Q: How can a small helical binder grip a surface that mixes exposed nonpolar side chains with charged groups and backbone that water already satisfies? The target is methylated-DNA--[protein]-cysteine S-methyltransferase from Veillonellaceae, and the minibinder has 66 residues.

Target: MYYWTSYASPLGEMTLAATDTLLLGVWFVGQKHYFGTYKQEDFQVGANAVLQKGVRWLDDYFSGRQPGPWQVPINPAGTMFRRRVWQTLCQIPYGRTQTYAGLADLLQNATGTVVSPQAVGAAVGCNPLAIIIPCHRVIGTGGALGGYAAGTERKRRLLYSEGVDARRLK

Starting binder: LLKLFKEIYENSENREEFYEFVLDFFEEFGEDEFDKLFDSLDDETWYIYLNVKTFLSWYRRRRRRR

Predicted complex (target, then binder):
């Protein structure tokens, strides 16, 4: 049985969704790609141990602690390319940023194939685990925020809370 | 190798036990062969790869902090 639950964050209401053992998604209500390839009606409102771990992770994050993505059993659904991008996003440390071009370079080095920043940006935007997979830490050259599925103001607030200098962001 | 990691992950009562195994394994055998497994991942094994790689990266950064 698959479950979802609500979480009241400082940046708005969020939804977590899980199987009995794996966290499938974390979204801001109203964001792009809400529930990803899943339908919310296929999940039951409820709680389980995995959802509680996800809630605790978010509590830690918004309290200013720096929890790592490995602390919750996450299983983001996606293509092989999206999975490679999301795995690479998880390497960006708290309080640090990476550019879309820098991610493309890292992915090209790991795969031996040409990777465009545009393809990376599309995959970053499809991240089903807001904050835990830190797509908010990807910015454009010169500090441009770029897009964020939950809106650029939330992205700015997340980066500021992590100690990224607001003057470096457009 | 992913089947073994998956078995240990699913049967561990706590994440500390699993990640102690991960650290011991890579200290003994290195990470190179594990990195090659990405191309053989499927829906049943990819989350193990993801969790292991993110843990190792996080663990190593924490140890090198100045």
């Amino acid at each position: 049985m698959y479950y979802w639950t609500s979480y009241a964050s400082p940046l708005g209401e969020m939804t977590l969704a899980a199987t009995d053992t794996l966290l499938l998604g974390v979204w801001f209500v109203g964001q792009k790609h809400y529930f990803g390839t899943y339908k919310q009606e296929d999940f039951q409102v409820g709680a389980n141990a995995v959802l509680q771990k996800g809630v605790r992770w978010l509590d830690d994050y918004f309290s200013g602690r720096q929890p790592g993505p490995w602390q919750v059993p996450i299983n983001p659904a996606g293509t092989m390319f999206r999975r490679r991008v999301w795995q690479t996003l998880c390497q960006i440390p708290y309080g640090r940023t990476q550019t879309y071009a820098g991610l493309a370079d890292l992915l090209q080095n790991a795969t031996g194939t040409v990777v465009s920043p545009q393809a990376v940006g599309a995959a970053v935007g499809c991240n089903p685990l807001a904050i835990i997979i830190p797509c908010h830490r990807v910015i454009g050259t010169g500090g441009a925020l770029g897009g964020y599925a939950a809106g650029t103001e939330r992205k700015r607030r997340l980066l500021y809370s992590e100690g990224v200098d607001a003057r470096r962001l457009k | 190798l992913l089947k073994l990691f998956k078995e240990i992950y699913e049967n561990s009562e706590n994440r500390e036990e699993f990640y102690e195994f991960v650290l011991d394994f890579f200290e003994e055998f290195g990470e190179d062969e594990f990195d090659k497994l990405f191309d053989s991942l499927d829906d049943e094994t990819w989350y193990i790869y993801l969790n292991v790689k993110t843990f190792l990266s996080w663990y190593r950064r924490r140890r090198r902090r100045r």

A: It must cover nonpolar surface while compensating any polar group it takes out of water. Each step makes replacements in the incumbent, the best binder so far. All structures and changes in binding here are predicted, not measured.

Q: Tell me plainly whether D43L/W58H helps or harms binding.

A: It harms predicted binding. Binder Asp43 starts with a salt bridge to target Arg83, and binder Trp58 lies against target Trp70. The variant cannot be placed reliably, so its contacts are unknown, and neither replacement can be blamed alone.

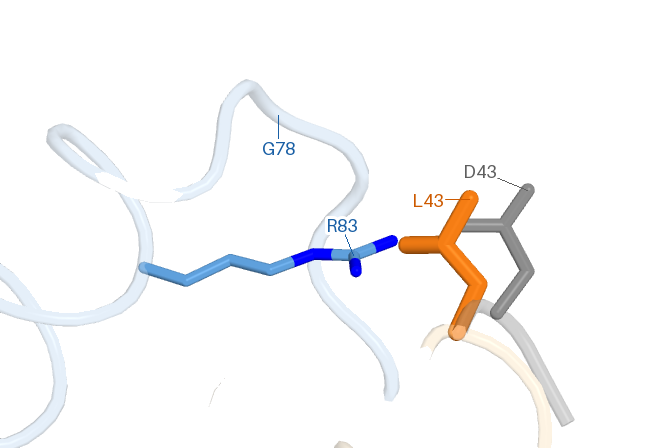
D43L is overlaid on the earlier pose, with the old side chain gray, the new one orange, and target Gly78 and Arg83 blue. The close-ups each come from a single predicted structure, whose polar contacts are dashed; the discussion ignores those that don't recur across predictions.

Q: Does W46F/R64A strengthen the binder's hold?

A: No, predicted binding stays roughly level, and the incumbent remains. Binder Phe46 keeps tryptophan's contacts with target Pro76 and Arg83 but loses its hydrogen bonds to Asn75 and the Pro76 backbone, suggesting these are dispensable. Binder position 64 makes no lasting contact either way.

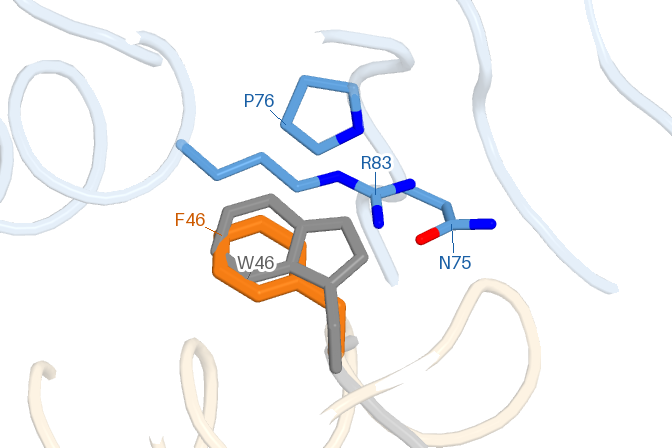
W46F is shown with target Asn75, Pro76 and Arg83.

Q: Does D43L/L50M/S57F favour or disfavour binding?

A: It favours binding in the model and becomes the incumbent. Binder Leu43 trades the salt bridge for contact with target Met80 and Arg83, plus a backbone hydrogen bond to the latter. Flexible Met50 keeps leucine's partners and also reaches target Trp86, while Phe57 rests on target Gln91, which serine only grazed. The pose shifts too, so credit belongs to the set.

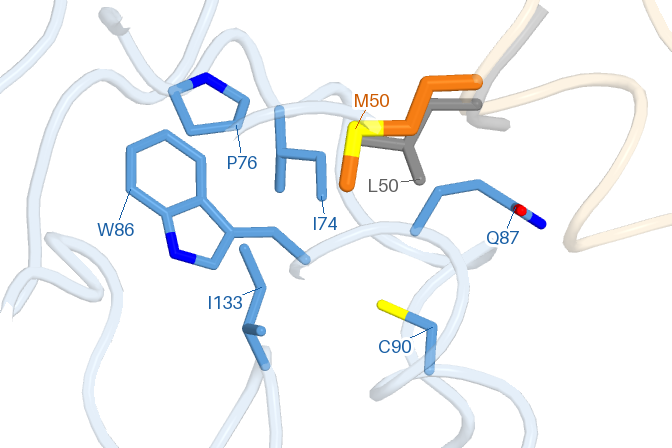
L50M is shown with target Ile74, Pro76, Trp86, Gln87, Cys90 and Ile133.

Q: Say whether T54N hurts or helps.

A: It hurts predicted binding. In the binder's fourth helix, Asn54 retains threonine's contact with target Pro69 and hydrogen bond to Gln87, adding Trp70 and Cys90. However, binder Trp58 loses its hold on target Gln91 and the Cys90 backbone, which may contribute.

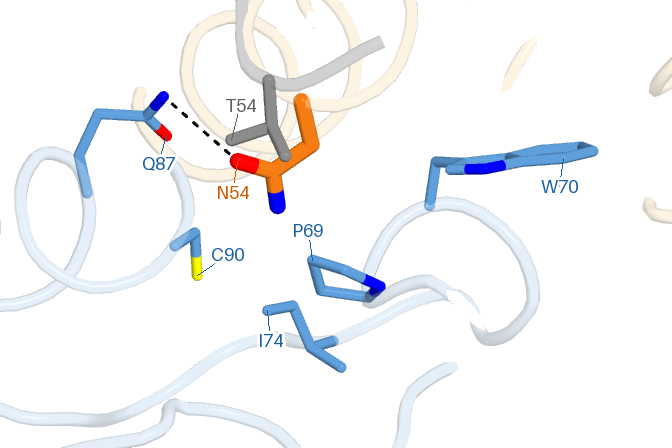
T54N is shown with target Pro69, Trp70, Ile74, Gln87 and Cys90.

Q: Does Y47V/N51Q/T54L help or harm?

A: It harms predicted binding greatly, leaving no trustworthy placement. In the incumbent, Tyr47 covers target Leu22 and Asn75, Asn51 bonds to the target's Ile74 backbone, and Thr54 bonds to target Gln87. Reshaping them together may spoil the helix's fit.

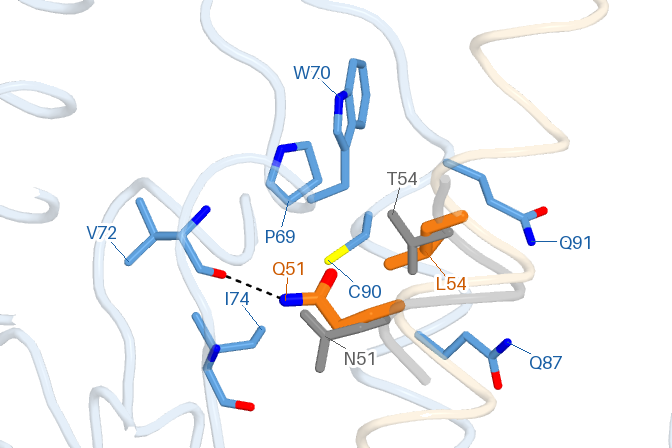
N51Q/T54L is shown with target Pro69, Trp70, Ile74, Gln87 and their neighbours.

Q: Does R15L/L41V strengthen the hold?

A: Yes, modelled binding strengthens, and both are kept. In the binder's second helix, Leu15 removes a positive charge near target Lys53 and adds Val72 to its contacts with Gln71 and Pro73. Binder loop residue Val41 settles against target Met80, which leucine only brushed. Reduced repulsion and closer packing are both plausible reasons.

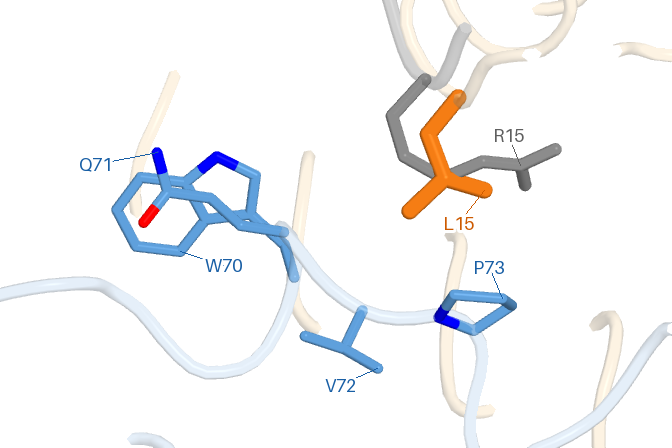
R15L is shown with target Trp70, Gln71, Val72 and Pro73.

Q: Comment on whether T54N/W58H favours binding.

A: It strongly disfavours predicted binding. The incumbent's Thr54 bonds to target Gln87, while its Trp58 spans target Trp70, Gln91 and Pro93 and bonds to the Cys90 backbone. No dependable pose emerges to show what replaces these interactions.

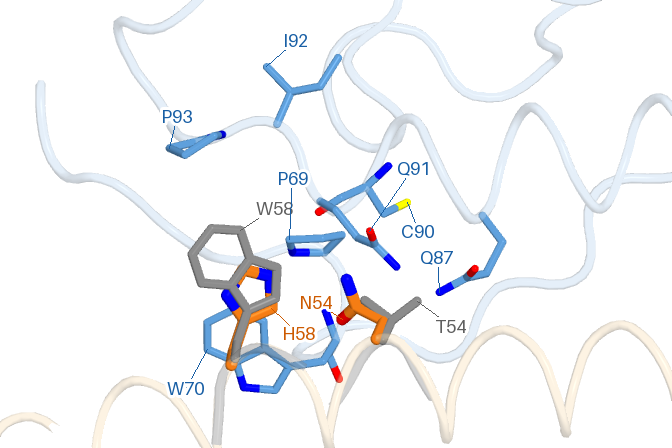
T54N/W58H is overlaid on the earlier pose near target Trp70, Gln87, Cys90 and Pro93.

Q: Does W58H alone hurt or help?

A: Neither, by prediction, so Trp58 stays. The smaller histidine loses target Pro93 but still meets Trp70 and Gln91 and bonds to the Cys90 backbone. Both rings can donate a hydrogen bond, which may explain the tolerance.

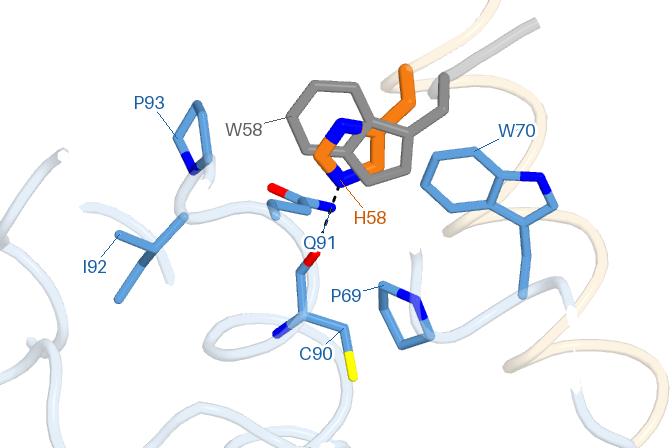
W58H is shown near target Trp70, Cys90, Gln91 and Pro93.

Q: Tell me whether T54N alone helps or harms this incumbent.

A: It harms computed binding. Asparagine keeps target Trp70 and gains Cys90, but gives up Pro69 and the Gln87 hydrogen bond. That bond is probably not the whole explanation, since the earlier T54N kept it and still fared worse.

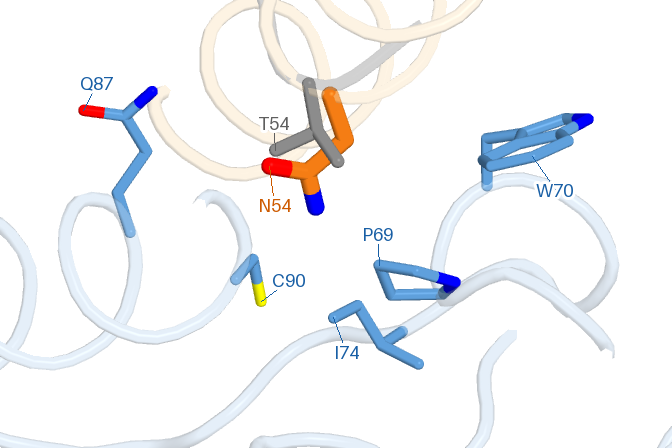
T54N is shown with target Pro69, Trp70, Ile74, Gln87 and Cys90.

Q: Does D42P/F57A tighten the grip?

A: No, predicted binding weakens. Binder Ala57 scarcely reaches target Gln91, which phenylalanine covered. In the binder's loop, Pro42 loses aspartate's faint contact with target Met80, and neighbouring Val41 lets go of it too. Either the missing ring or a stiffer loop could be responsible.

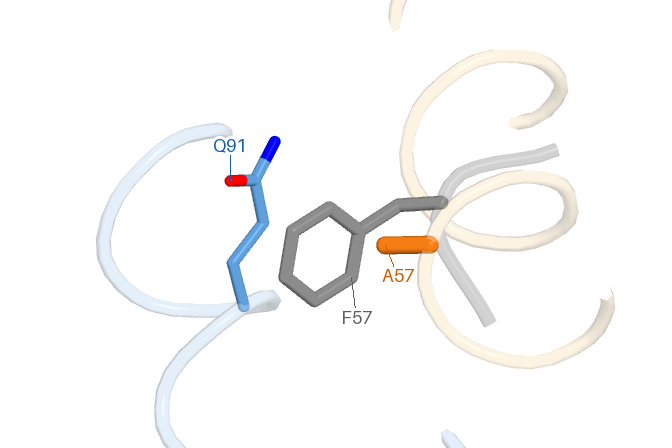
F57A is shown with target Gln91.

Q: Does Y9F favour or disfavour binding?

A: It favours predicted binding and is carried forward. In the binder's first helix, either ring lies against target Leu22 and Pro73, so the contacts do not explain the gain. Perhaps this nonpolar patch prefers a ring with no hydroxyl to pull out of water.

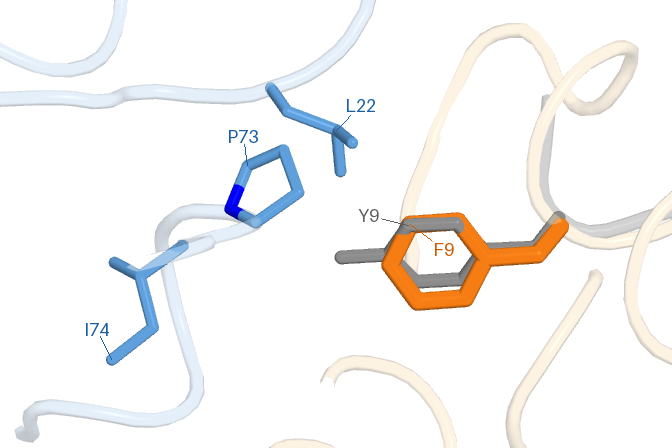
Y9F is shown with target Leu22, Pro73 and Ile74.

Q: Say whether T54N/W58H hurts or helps now.

A: It hurts, according to the model. Binder Asn54 gains target Cys90 but loses the Gln87 hydrogen bond. Binder His58 retains only target Trp70, abandoning the stretch from Cys90 to Pro93, so this end of the helix probably sits less securely.

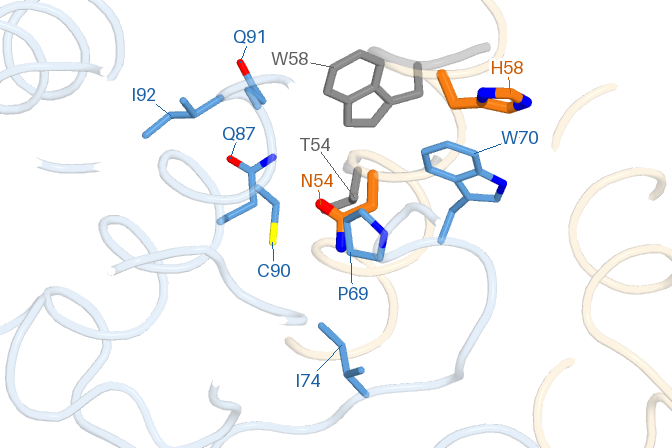
T54N/W58H is shown near target Pro69, Trp70, Gln87, Cys90 and Gln91.

Q: Does N51W help or harm?

A: It harms predicted binding severely. Binder Trp51 spreads across target Pro69, Trp70, Val72, Pro73 and Ile74, but sacrifices asparagine's hydrogen bond to the Ile74 backbone. Binder Met50 also loses target Trp86. The bulky ring probably disturbs its neighbours while removing a well-placed polar partner.

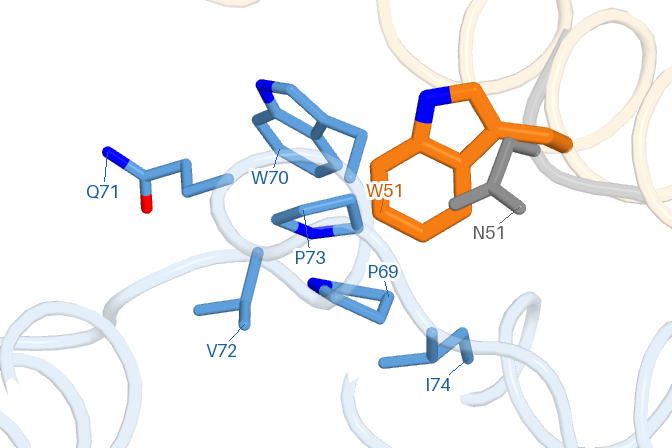
N51W is shown with target Pro69 through Ile74.

Q: Does L43E/W46M strengthen the hold?

A: No, binding is expected to weaken. Binder Glu43 keeps target Met80 and the backbone hydrogen bond with Arg83, but no longer packs against that arginine and forms no salt bridge. Binder Met46 loses tryptophan's contacts with target Arg84 and Gln87. Thinner coverage of this target helix is a likely cause.

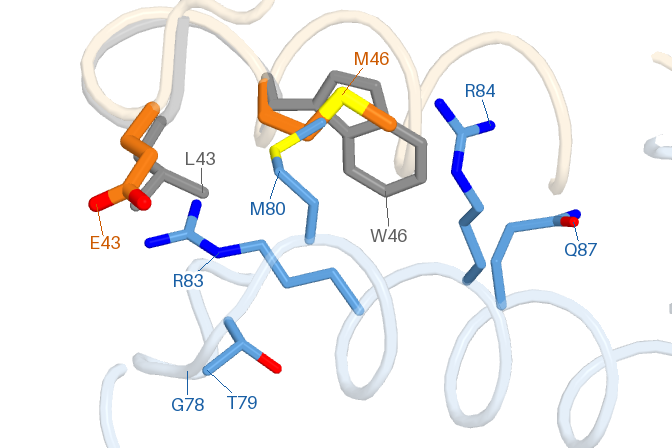
L43E/W46M is shown near target Met80, Arg83, Arg84 and Gln87.

Q: Comment on whether W46F/T54N favours binding.

A: It favours predicted binding, and the pair joins the incumbent. Binder Phe46 keeps tryptophan's partners, while Asn54 adds target Cys90 and preserves the Gln87 hydrogen bond. Binder Phe38 gains target Arg84, and binder Tyr19 closes against target Trp70, though some contacts elsewhere disappear. Since T54N alone fared worse, its value seems to depend on its surroundings.

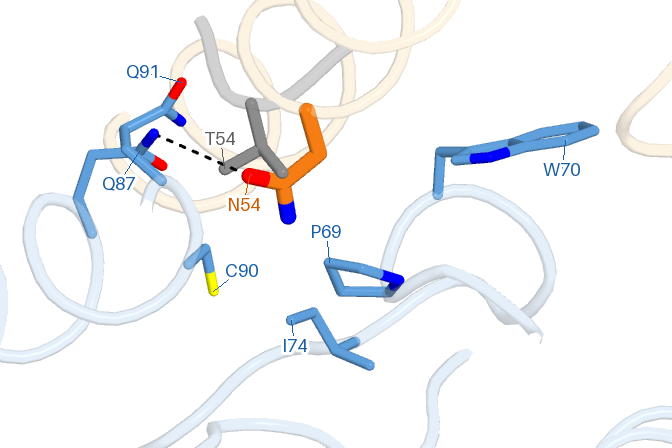
T54N is shown near target Pro69, Trp70, Gln87 and Cys90.

Q: Does Y19A hurt or help?

A: It hurts modelled binding badly. From the binder's second helix, Tyr19 both leans on target Trp70 and hydrogen-bonds to its backbone. Alanine does neither, suggesting that tyrosine is an anchor.

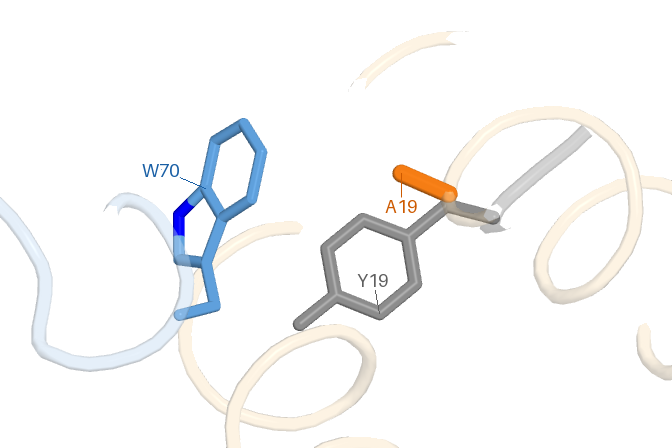
Y19A is shown with target Trp70.

Q: Tell me plainly whether D39E/T45D helps or harms.

A: It harms predicted binding. In the binder's third helix, Glu39 keeps the contact with target Thr111 and the backbone hydrogen bond with Arg84, but loses aspartate's salt bridge to that arginine. The longer side chain may misplace the charge. Binder position 45 has no steady contact either way, though an indirect effect remains possible.

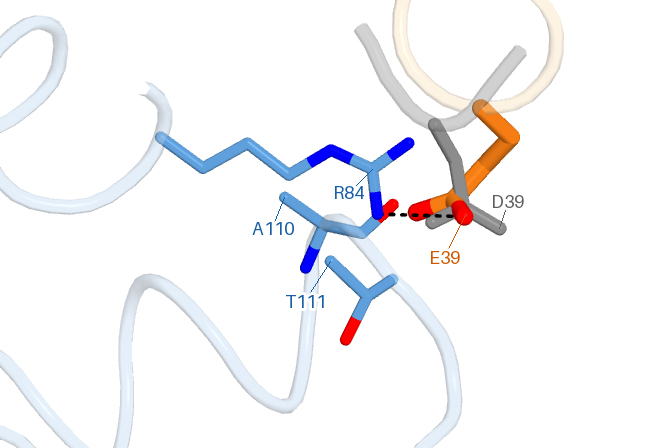
D39E is shown with target Arg84, Ala110 and Thr111.

Q: Which design is best overall?

A: The one carrying Y9F/R15L/L41V/D43L/W46F/L50M/T54N/S57F. Its predicted binding is far better than the starting design's, and its interface is confidently modelled.

Final binder: LLKLFKEIFENSENLEEFYEFVLDFFEEFGEDEFDKLFDSVDLETFYIYMNVKNFLFWYRRRRRRR

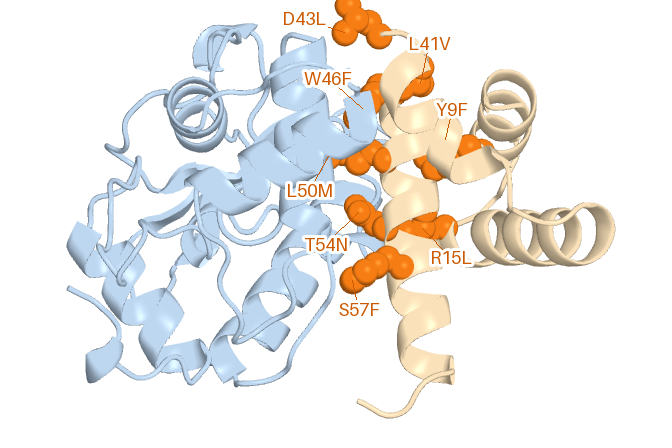
The whole final complex shows the target in pale blue, the binder in pale orange and the changed side chains as orange spheres.

Q: What does this target want from a binder?

A: The predictions favour broad nonpolar coverage around precisely placed polar groups. On the binder, that means Phe9 and Leu15 around target Pro73, Leu43 and an aromatic residue at 46 against target Met80 and Arg83, Phe38 beside target Arg84, Met50 reaching target Trp86, and Phe57 over target Gln91. Several of these arrive together, and Phe38 is never varied, so their individual worth is uncertain.

The favoured polar anchors are binder Tyr19 and Asn51, bonding to the target backbone at Trp70 and Ile74, and probably binder Asp39, pairing with target Arg84. Binder position 54 suits a small polar residue, with asparagine favoured only alongside Phe46. Position 58 takes tryptophan, or histidine where Thr54 is present.

The predictions argue most clearly against truncating Tyr19, putting a bulky ring at 51, or combining Asn54 with His58. More tentatively, they discourage positive charge near target Lys53 and giving up the rings at binder positions 46 and 57.